Student: The target is the ferric uptake regulation protein from Bacillota: MKRKSSKQRDMILNYLKTIDGHVTAEEVFKNMNEDGNKISLATVYRNLNILVEMNEIKKIAHPVEGYQYDKTSHPHYHLHCVRCDRILDLDIPYMEEWNHQMEAQTGLLIRTHNMMAEGICKDCLKKEKQ

The starting nanobody is: QVQLVESGGGLVQAGGSLRLSCAASGATFVFDDMTWFRQAPGKEREFVAAVDYDGSDITYLPSVKGRFTISRDNAKNTVYLQMSSLKPEDTAVYYCGGIKRDEDNPFSEEEYWGQGTQVTVSS

Backbone model:
């Protein structure tokens, strides 16, 4: 789908590309309004949604904090740490074969899947040993 | 004094349709962008749809795409949300928003919000 260019959208995407991890729409909003800008929250949400639609970023459901956004558009997996509530990337490859297995068992067409593991992150495991 | 007022909400059965309207009053200008958000009890506010000044650049929340249609009438300074194939999960207060962008600085915006209209979809 062809989209009009947008300076606000470009600014949001460039910010997201500098982030190592995930951010909320509120964090994007705060960043966009540094340095004297006055960007509305509606503009932030609109452009985040457009970027998701364009497959430039991913929208991730957080069990407590609502939605977060990830510059990584490729399918990948996440961990929700039940101790610190962070969502972290899992460093394991996307298992596309699971799509095929689900299709074989259900007769459905499976285009993609997502997974959020619940567990304890490395930082929290270190704190528990101390 | 610029005011946005939503109307057209109500109670509807699943599979039904509603048309929301949001009229601006007190404005000497037409908004650059107009938006719909919604908020269900106990949930965060959620973007639903947006349309630009001339109606050519539209986006939807993926879960409503194909079921909801946003449109605007600049002569009436009004935005609409035609909702069809409604589901219980569409139950929320729907808020209308408008953005007036500075002509010389695209990073300087004035944001306006309505007070919301309740949409309830029963199963």
């Amino acid at each position: 789908m062809k989209r009009k260019s947008s300076k606000q959208r470009d600014m949001i995407l460039n910010y997201l590309k500098t982030i190592d991890g995930h951010v909320t729409a509120e964090e994007v909003f705060k960043n966009m309004n540094e340095d004297g800008n006055k960007i509305s929250l509606a503009t932030v949400y609109r452009n985040l949604n457009i970027l998701v639609e364009m497959n430039e970023i991913k929208k991730i459901a957080h069990p407590v904090e609502g939605y977060q956004y990830d510059k990584t558009s490729h399918p990948h997996y996440h961990l929700h740490c039940v101790r610190c509530d962070r969502i972290l990337d899992l460093d394991i490859p996307y298992m596309e074969e699971w799509n095929h297995q689900m299709e074989a068992q259900t007769g459905l067409l499976i285009r993609t899947h997502n997974m959020m593991a619940e567990g304890i992150c490395k930082d929290c495991l270190k704190k528990e040993k101390q | 004094q610029v005011q946005l007022v939503e109307s057209g909400g109500g109670l509807v059965q699943a599979g039904g349709s509603l048309r929301l309207s949001c009229a601006a009053s007190g404005a000497t200008f037409v908004f650059d962008d107009m938006t719909w958000f919604r908020q269900a009890p106990g949930k965060e506010r959620e973007f639903v749809a947006a349309v630009d000044y001339d109606g050519s650049d539209i986006t939807y929340l993926p879960s409503v795409k194909g079921r909801f249609t946003i449109s605007r009438d600049n002569a009436k300074n009004t935005v609409y949300l035609q909702m069809s194939s409604l589901k219980p999960e569409d139950t929320a207060v729907y808020y209308c928003g408008g953005i007036k962008r500075d002509e010389d600085n695209p990073f300087s915006e004035e944001e306006y919000w309505g007070q919301g209209t309740q949409v309830t979809v029963s199963s």

All structures and binding changes here come from computational predictions, not measurements.

The first design swaps nanobody D57, which forms salt bridges with target R3 and R46 and rests against K4. Would D57G count as affinity-maturing?

Tutor: No, it erodes predicted affinity. Glycine makes no lasting target contact, and nanobody D52, D54 and S56 lose their bonds to target K4. The aspartate probably both attracts this basic patch and steadies CDR2.

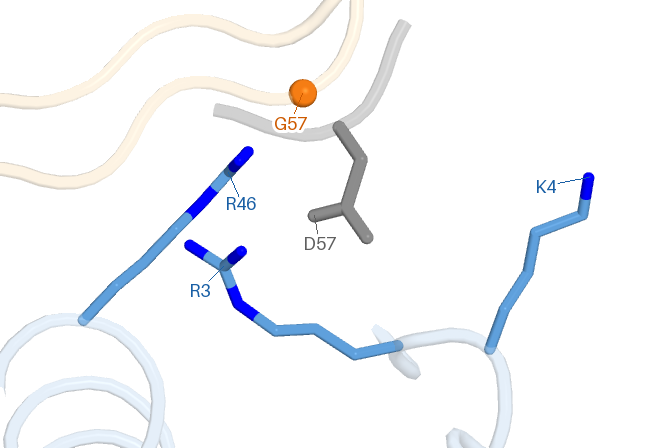
D57G beside target R3, K4 and R46, with the old side chain gray, the new residue orange and target residues blue. In every panel, a dashed line is a polar contact in that particular model; the text counts only contacts that most of the models share.

Student: Is D57E, which lengthens that same salt-bridging side chain, likely to harm binding?

Tutor: No, it is predicted to be neutral, so the parent sequence stays. Glutamate pairs with target R9 and R46 and touches I50. Keeping the negative charge seems to compensate for changing partners.

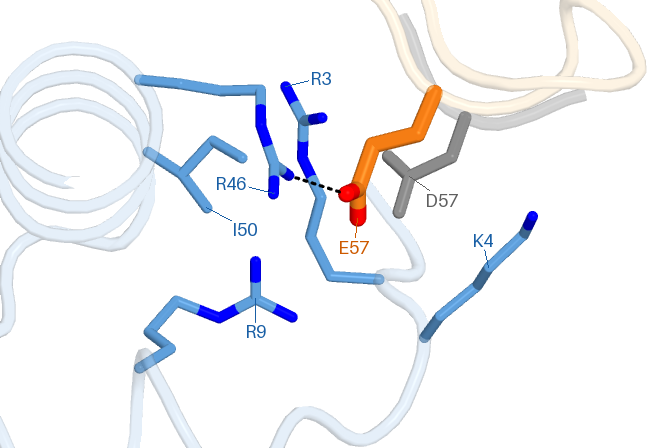
D57E with target R3, K4, R9, R46 and I50.

Student: Nanobody D52 pairs with target K4, and the backbone of nanobody P106 hydrogen-bonds to target Q8. Is D52Y with P106H positive, negative or null for affinity?

Tutor: Strongly negative, by prediction. No reliable bound arrangement emerges, so contacts cannot explain the drop or assign it to either swap.

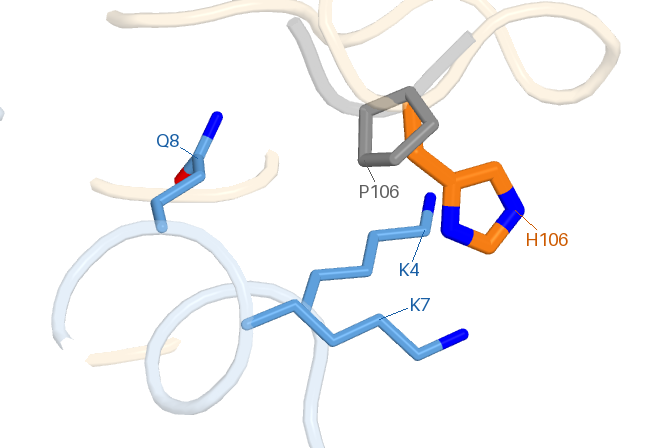
P106H with target K4, K7 and Q8.

Student: Nanobody I58 makes a backbone hydrogen bond to target R3, while nanobody E111 touches target S40 and bonds to the A42 backbone. Would I58Y with E111D mature affinity?

Tutor: Yes, predicted affinity improves, and both swaps enter the parent sequence. The tyrosine keeps the backbone bond and adds packing against target M1. The aspartate still touches target S40 but loses the A42 bond, and nanobody T59 gains a hydrogen bond to target N49. The added aromatic contact may help, but neither swap can be credited alone.

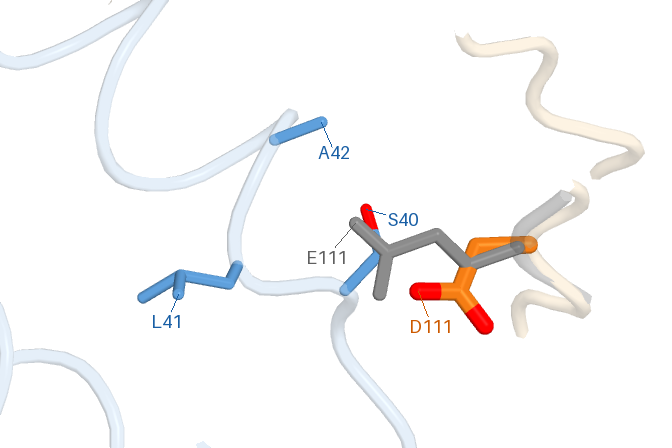
E111D with target S40, L41 and A42.

Student: Is P106Q likely to be harmful? It replaces the proline whose backbone bonds to target Q8.

Tutor: Yes, it is predicted to be very harmful. Glutamine keeps that bond and touches target K7, but nanobody D57 and T59 lose hydrogen bonds. Proline restricts backbone motion, so it may hold CDR3 in a shape that seats the whole nanobody.

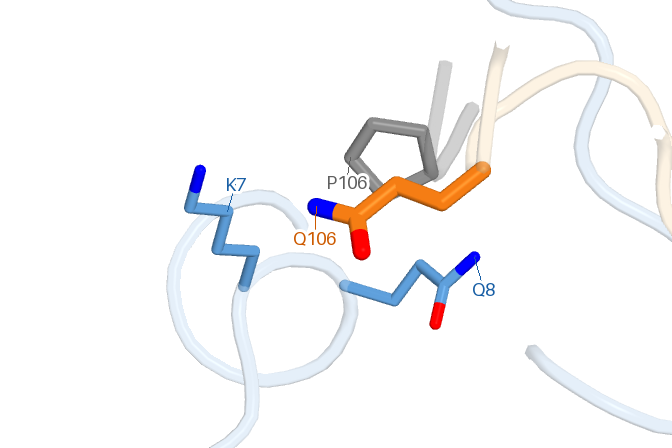
P106Q with target K7 and Q8.

Student: Nanobody S56 hydrogen-bonds to target K4, and nanobody I99 lies against target A42. How would you rate S56V with I99H?

Tutor: Strongly negative for computed affinity. The complex cannot be placed with confidence. Valine lacks serine's hydroxyl and histidine is more polar than isoleucine, but which matters is unresolved.

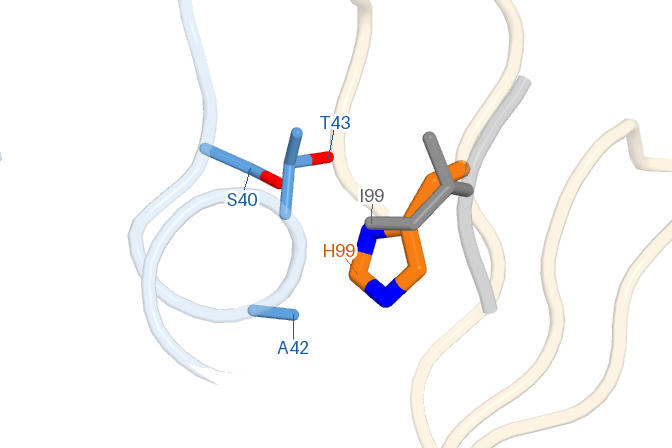
I99H with target S40, A42 and T43.

Student: In CDR3, F107 nestles among target K7, Q8, M11, N37 and I39, and bonds backbone to backbone with K38. Would F107I be affinity-maturing?

Tutor: No, modelled affinity falls. Isoleucine still touches target K7, N37 and I39, but loses Q8, M11 and the K38 bond. Being hydrophobic is apparently not enough, and the site seems to need the ring's reach.

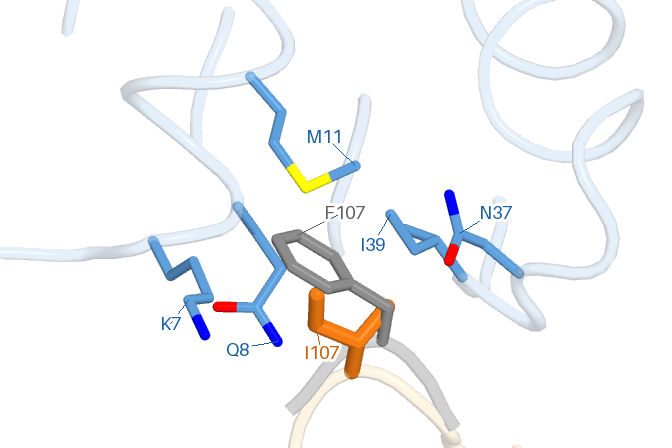
F107I with target K7, Q8, M11, N37 and I39.

Student: Is D52E likely to harm binding, given that aspartate's salt bridge to target K4?

Tutor: Yes, harm is expected. Glutamate keeps the bridge, but nanobody D57 loses its backbone hydrogen bond to target R46. The extra carbon may nudge CDR2, though the contacts explain little.

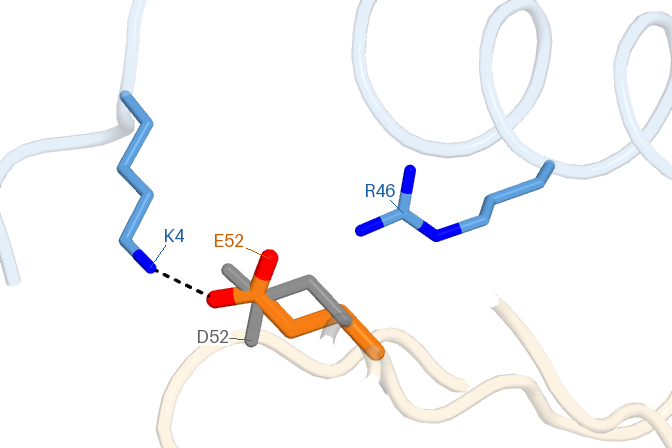
D52E with target K4 and R46.

Student: Nanobody E109 hydrogen-bonds to target S40, T43 and the K38 backbone, and touches I39. Is E109D positive, negative or null?

Tutor: Negative, the prediction says. Aspartate keeps most of those contacts and adds a bond to target Q8, but loses the hydrogen bond to the S40 side chain. Nanobody T59 and Y60 also lose hydrogen bonds. Perhaps the shorter acid reaches its partners only by shifting the rest of the interface.

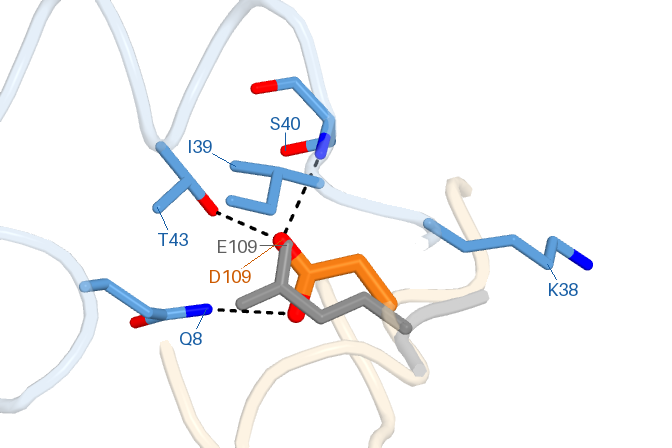
E109D with target Q8, K38, I39, S40 and T43.

Student: In CDR2, T59 hydrogen-bonds to target N49 and E53 and rests on N49 and I50. Would T59I mature affinity?

Tutor: Yes, predicted affinity rises, and T59I joins the parent sequence. Isoleucine gives up those hydrogen bonds and lies against N49, I50 and E53 on a target helix. Nanobody D57 and Y60 each lose a backbone bond, but D57 gains contacts with target K4. Covering this helix with a larger nonpolar group probably outweighs hydrogen bonds that water could also supply.

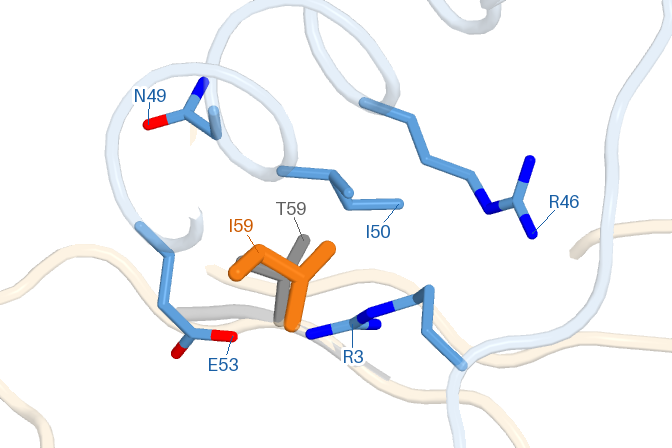
T59I with target R3, R46, N49, I50 and E53.

Student: Nanobody D57 now engages target R3 and K4, and nanobody I59 covers that helix. Is D57Y with I59A likely to be harmful?

Tutor: Yes, severely so in the prediction, which gives no trustworthy binding geometry. One swap removes a charge and the other shrinks a packing side chain, so either could contribute.

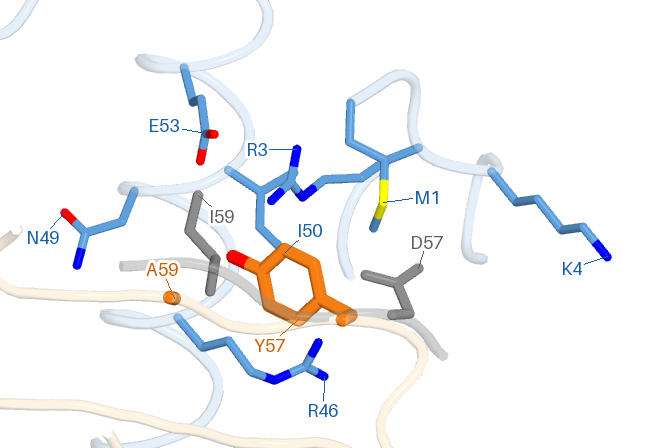
D57Y and I59A with target M1, R3, K4, R46, N49, I50 and E53.

Student: Nanobody D54 forms a salt bridge with target K4. How does D54R rate?

Tutor: Negative for predicted affinity. Arginine puts a positive charge near that lysine, and nanobody D52, S56 and D57 each lose a bond to it. Repulsion probably unsettles the whole cluster.

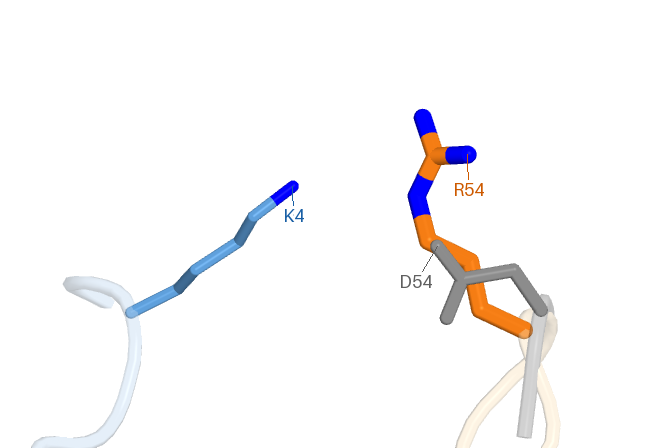
D54R with target K4.

Student: Nanobody Y58 touches target M1 and bonds to R3, while nanobody E110 pairs with target K38. Would Y58T with E110K be affinity-maturing?

Tutor: No, the pair erodes computed affinity. Threonine keeps the backbone bond to target R3 but loses M1, and the new lysine finds no stable partner. Lost packing and the lost salt bridge are both plausible causes.

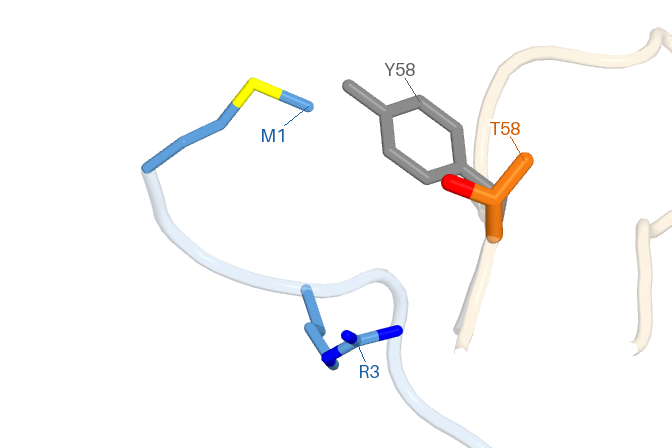
Y58T with target M1 and R3.

Student: Is D57Y alone likely to be harmful, replacing the acid that holds target R3 and K4?

Tutor: Yes, a large loss is predicted, again without a dependable complex to inspect. This swap alone could therefore account for the earlier result with I59A. Since glutamate is tolerated here and glycine is not, charge probably matters, with tyrosine's bulk perhaps adding a penalty.

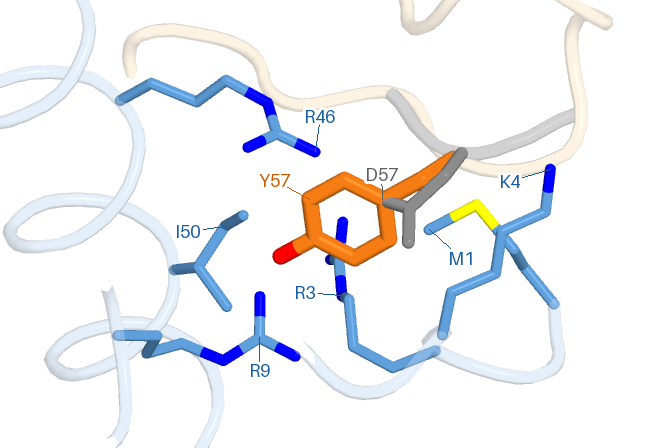
D57Y laid onto the parent sequence's pose, with target M1, R3, K4, R9, R46 and I50.

Student: Nanobody Y58 contacts target M1 and R3, and nanobody I59 covers target N49, I50 and E53. Is Y58P with I59T positive, negative or null?

Tutor: Strongly negative, as modelled. Proline keeps the backbone bond to target R3 but loses M1. Threonine bonds to target R3 and R46 and still touches I50, but leaves N49 and E53. I59T undoes an earlier gain and proline may strain the backbone, though their shares cannot be separated.

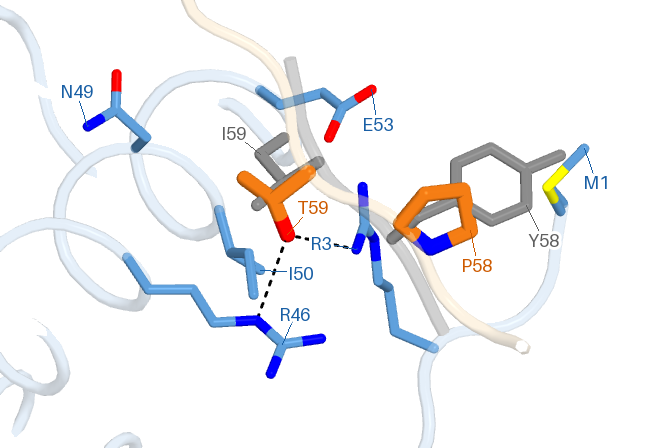
Y58P and I59T with target M1, R3, R46, N49, I50 and E53.

Student: Which design is best overall?

Tutor: The parent sequence carrying I58Y, T59I and E111D. Its interface is confidently modelled, and its predicted binding is far better than the starting nanobody's: QVQLVESGGGLVQAGGSLRLSCAASGATFVFDDMTWFRQAPGKEREFVAAVDYDGSDYIYLPSVKGRFTISRDNAKNTVYLQMSSLKPEDTAVYYCGGIKRDEDNPFSEEDYWGQGTQVTVSS

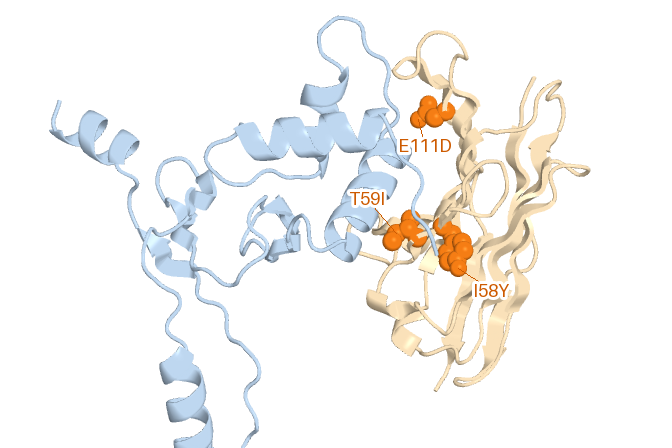
The final complex, with the target pale blue, the nanobody pale orange and side chains that differ from the start as orange spheres.

Student: What does this target want from a binder?

Tutor: The predictions favor an acidic CDR2 facing target R3, K4 and R46, with aspartates at nanobody positions 52 and 54 and either acid at 57. Beside these, they favor isoleucine at 59 against the target helix. Tyrosine at 58 and aspartate at 111 are supported only as a pair. In CDR3, they favor rigid proline at 106, a phenyl ring at 107 and glutamate's full length at 109. Nanobody D33, F37, F47, K65 and W113 also line the interface, but are untested.

The predictions argue against a positive charge near target K4, an uncharged residue at nanobody position 57, and assuming that a conservative swap is safe: D52E and E109D both keep their charge yet weaken predicted binding.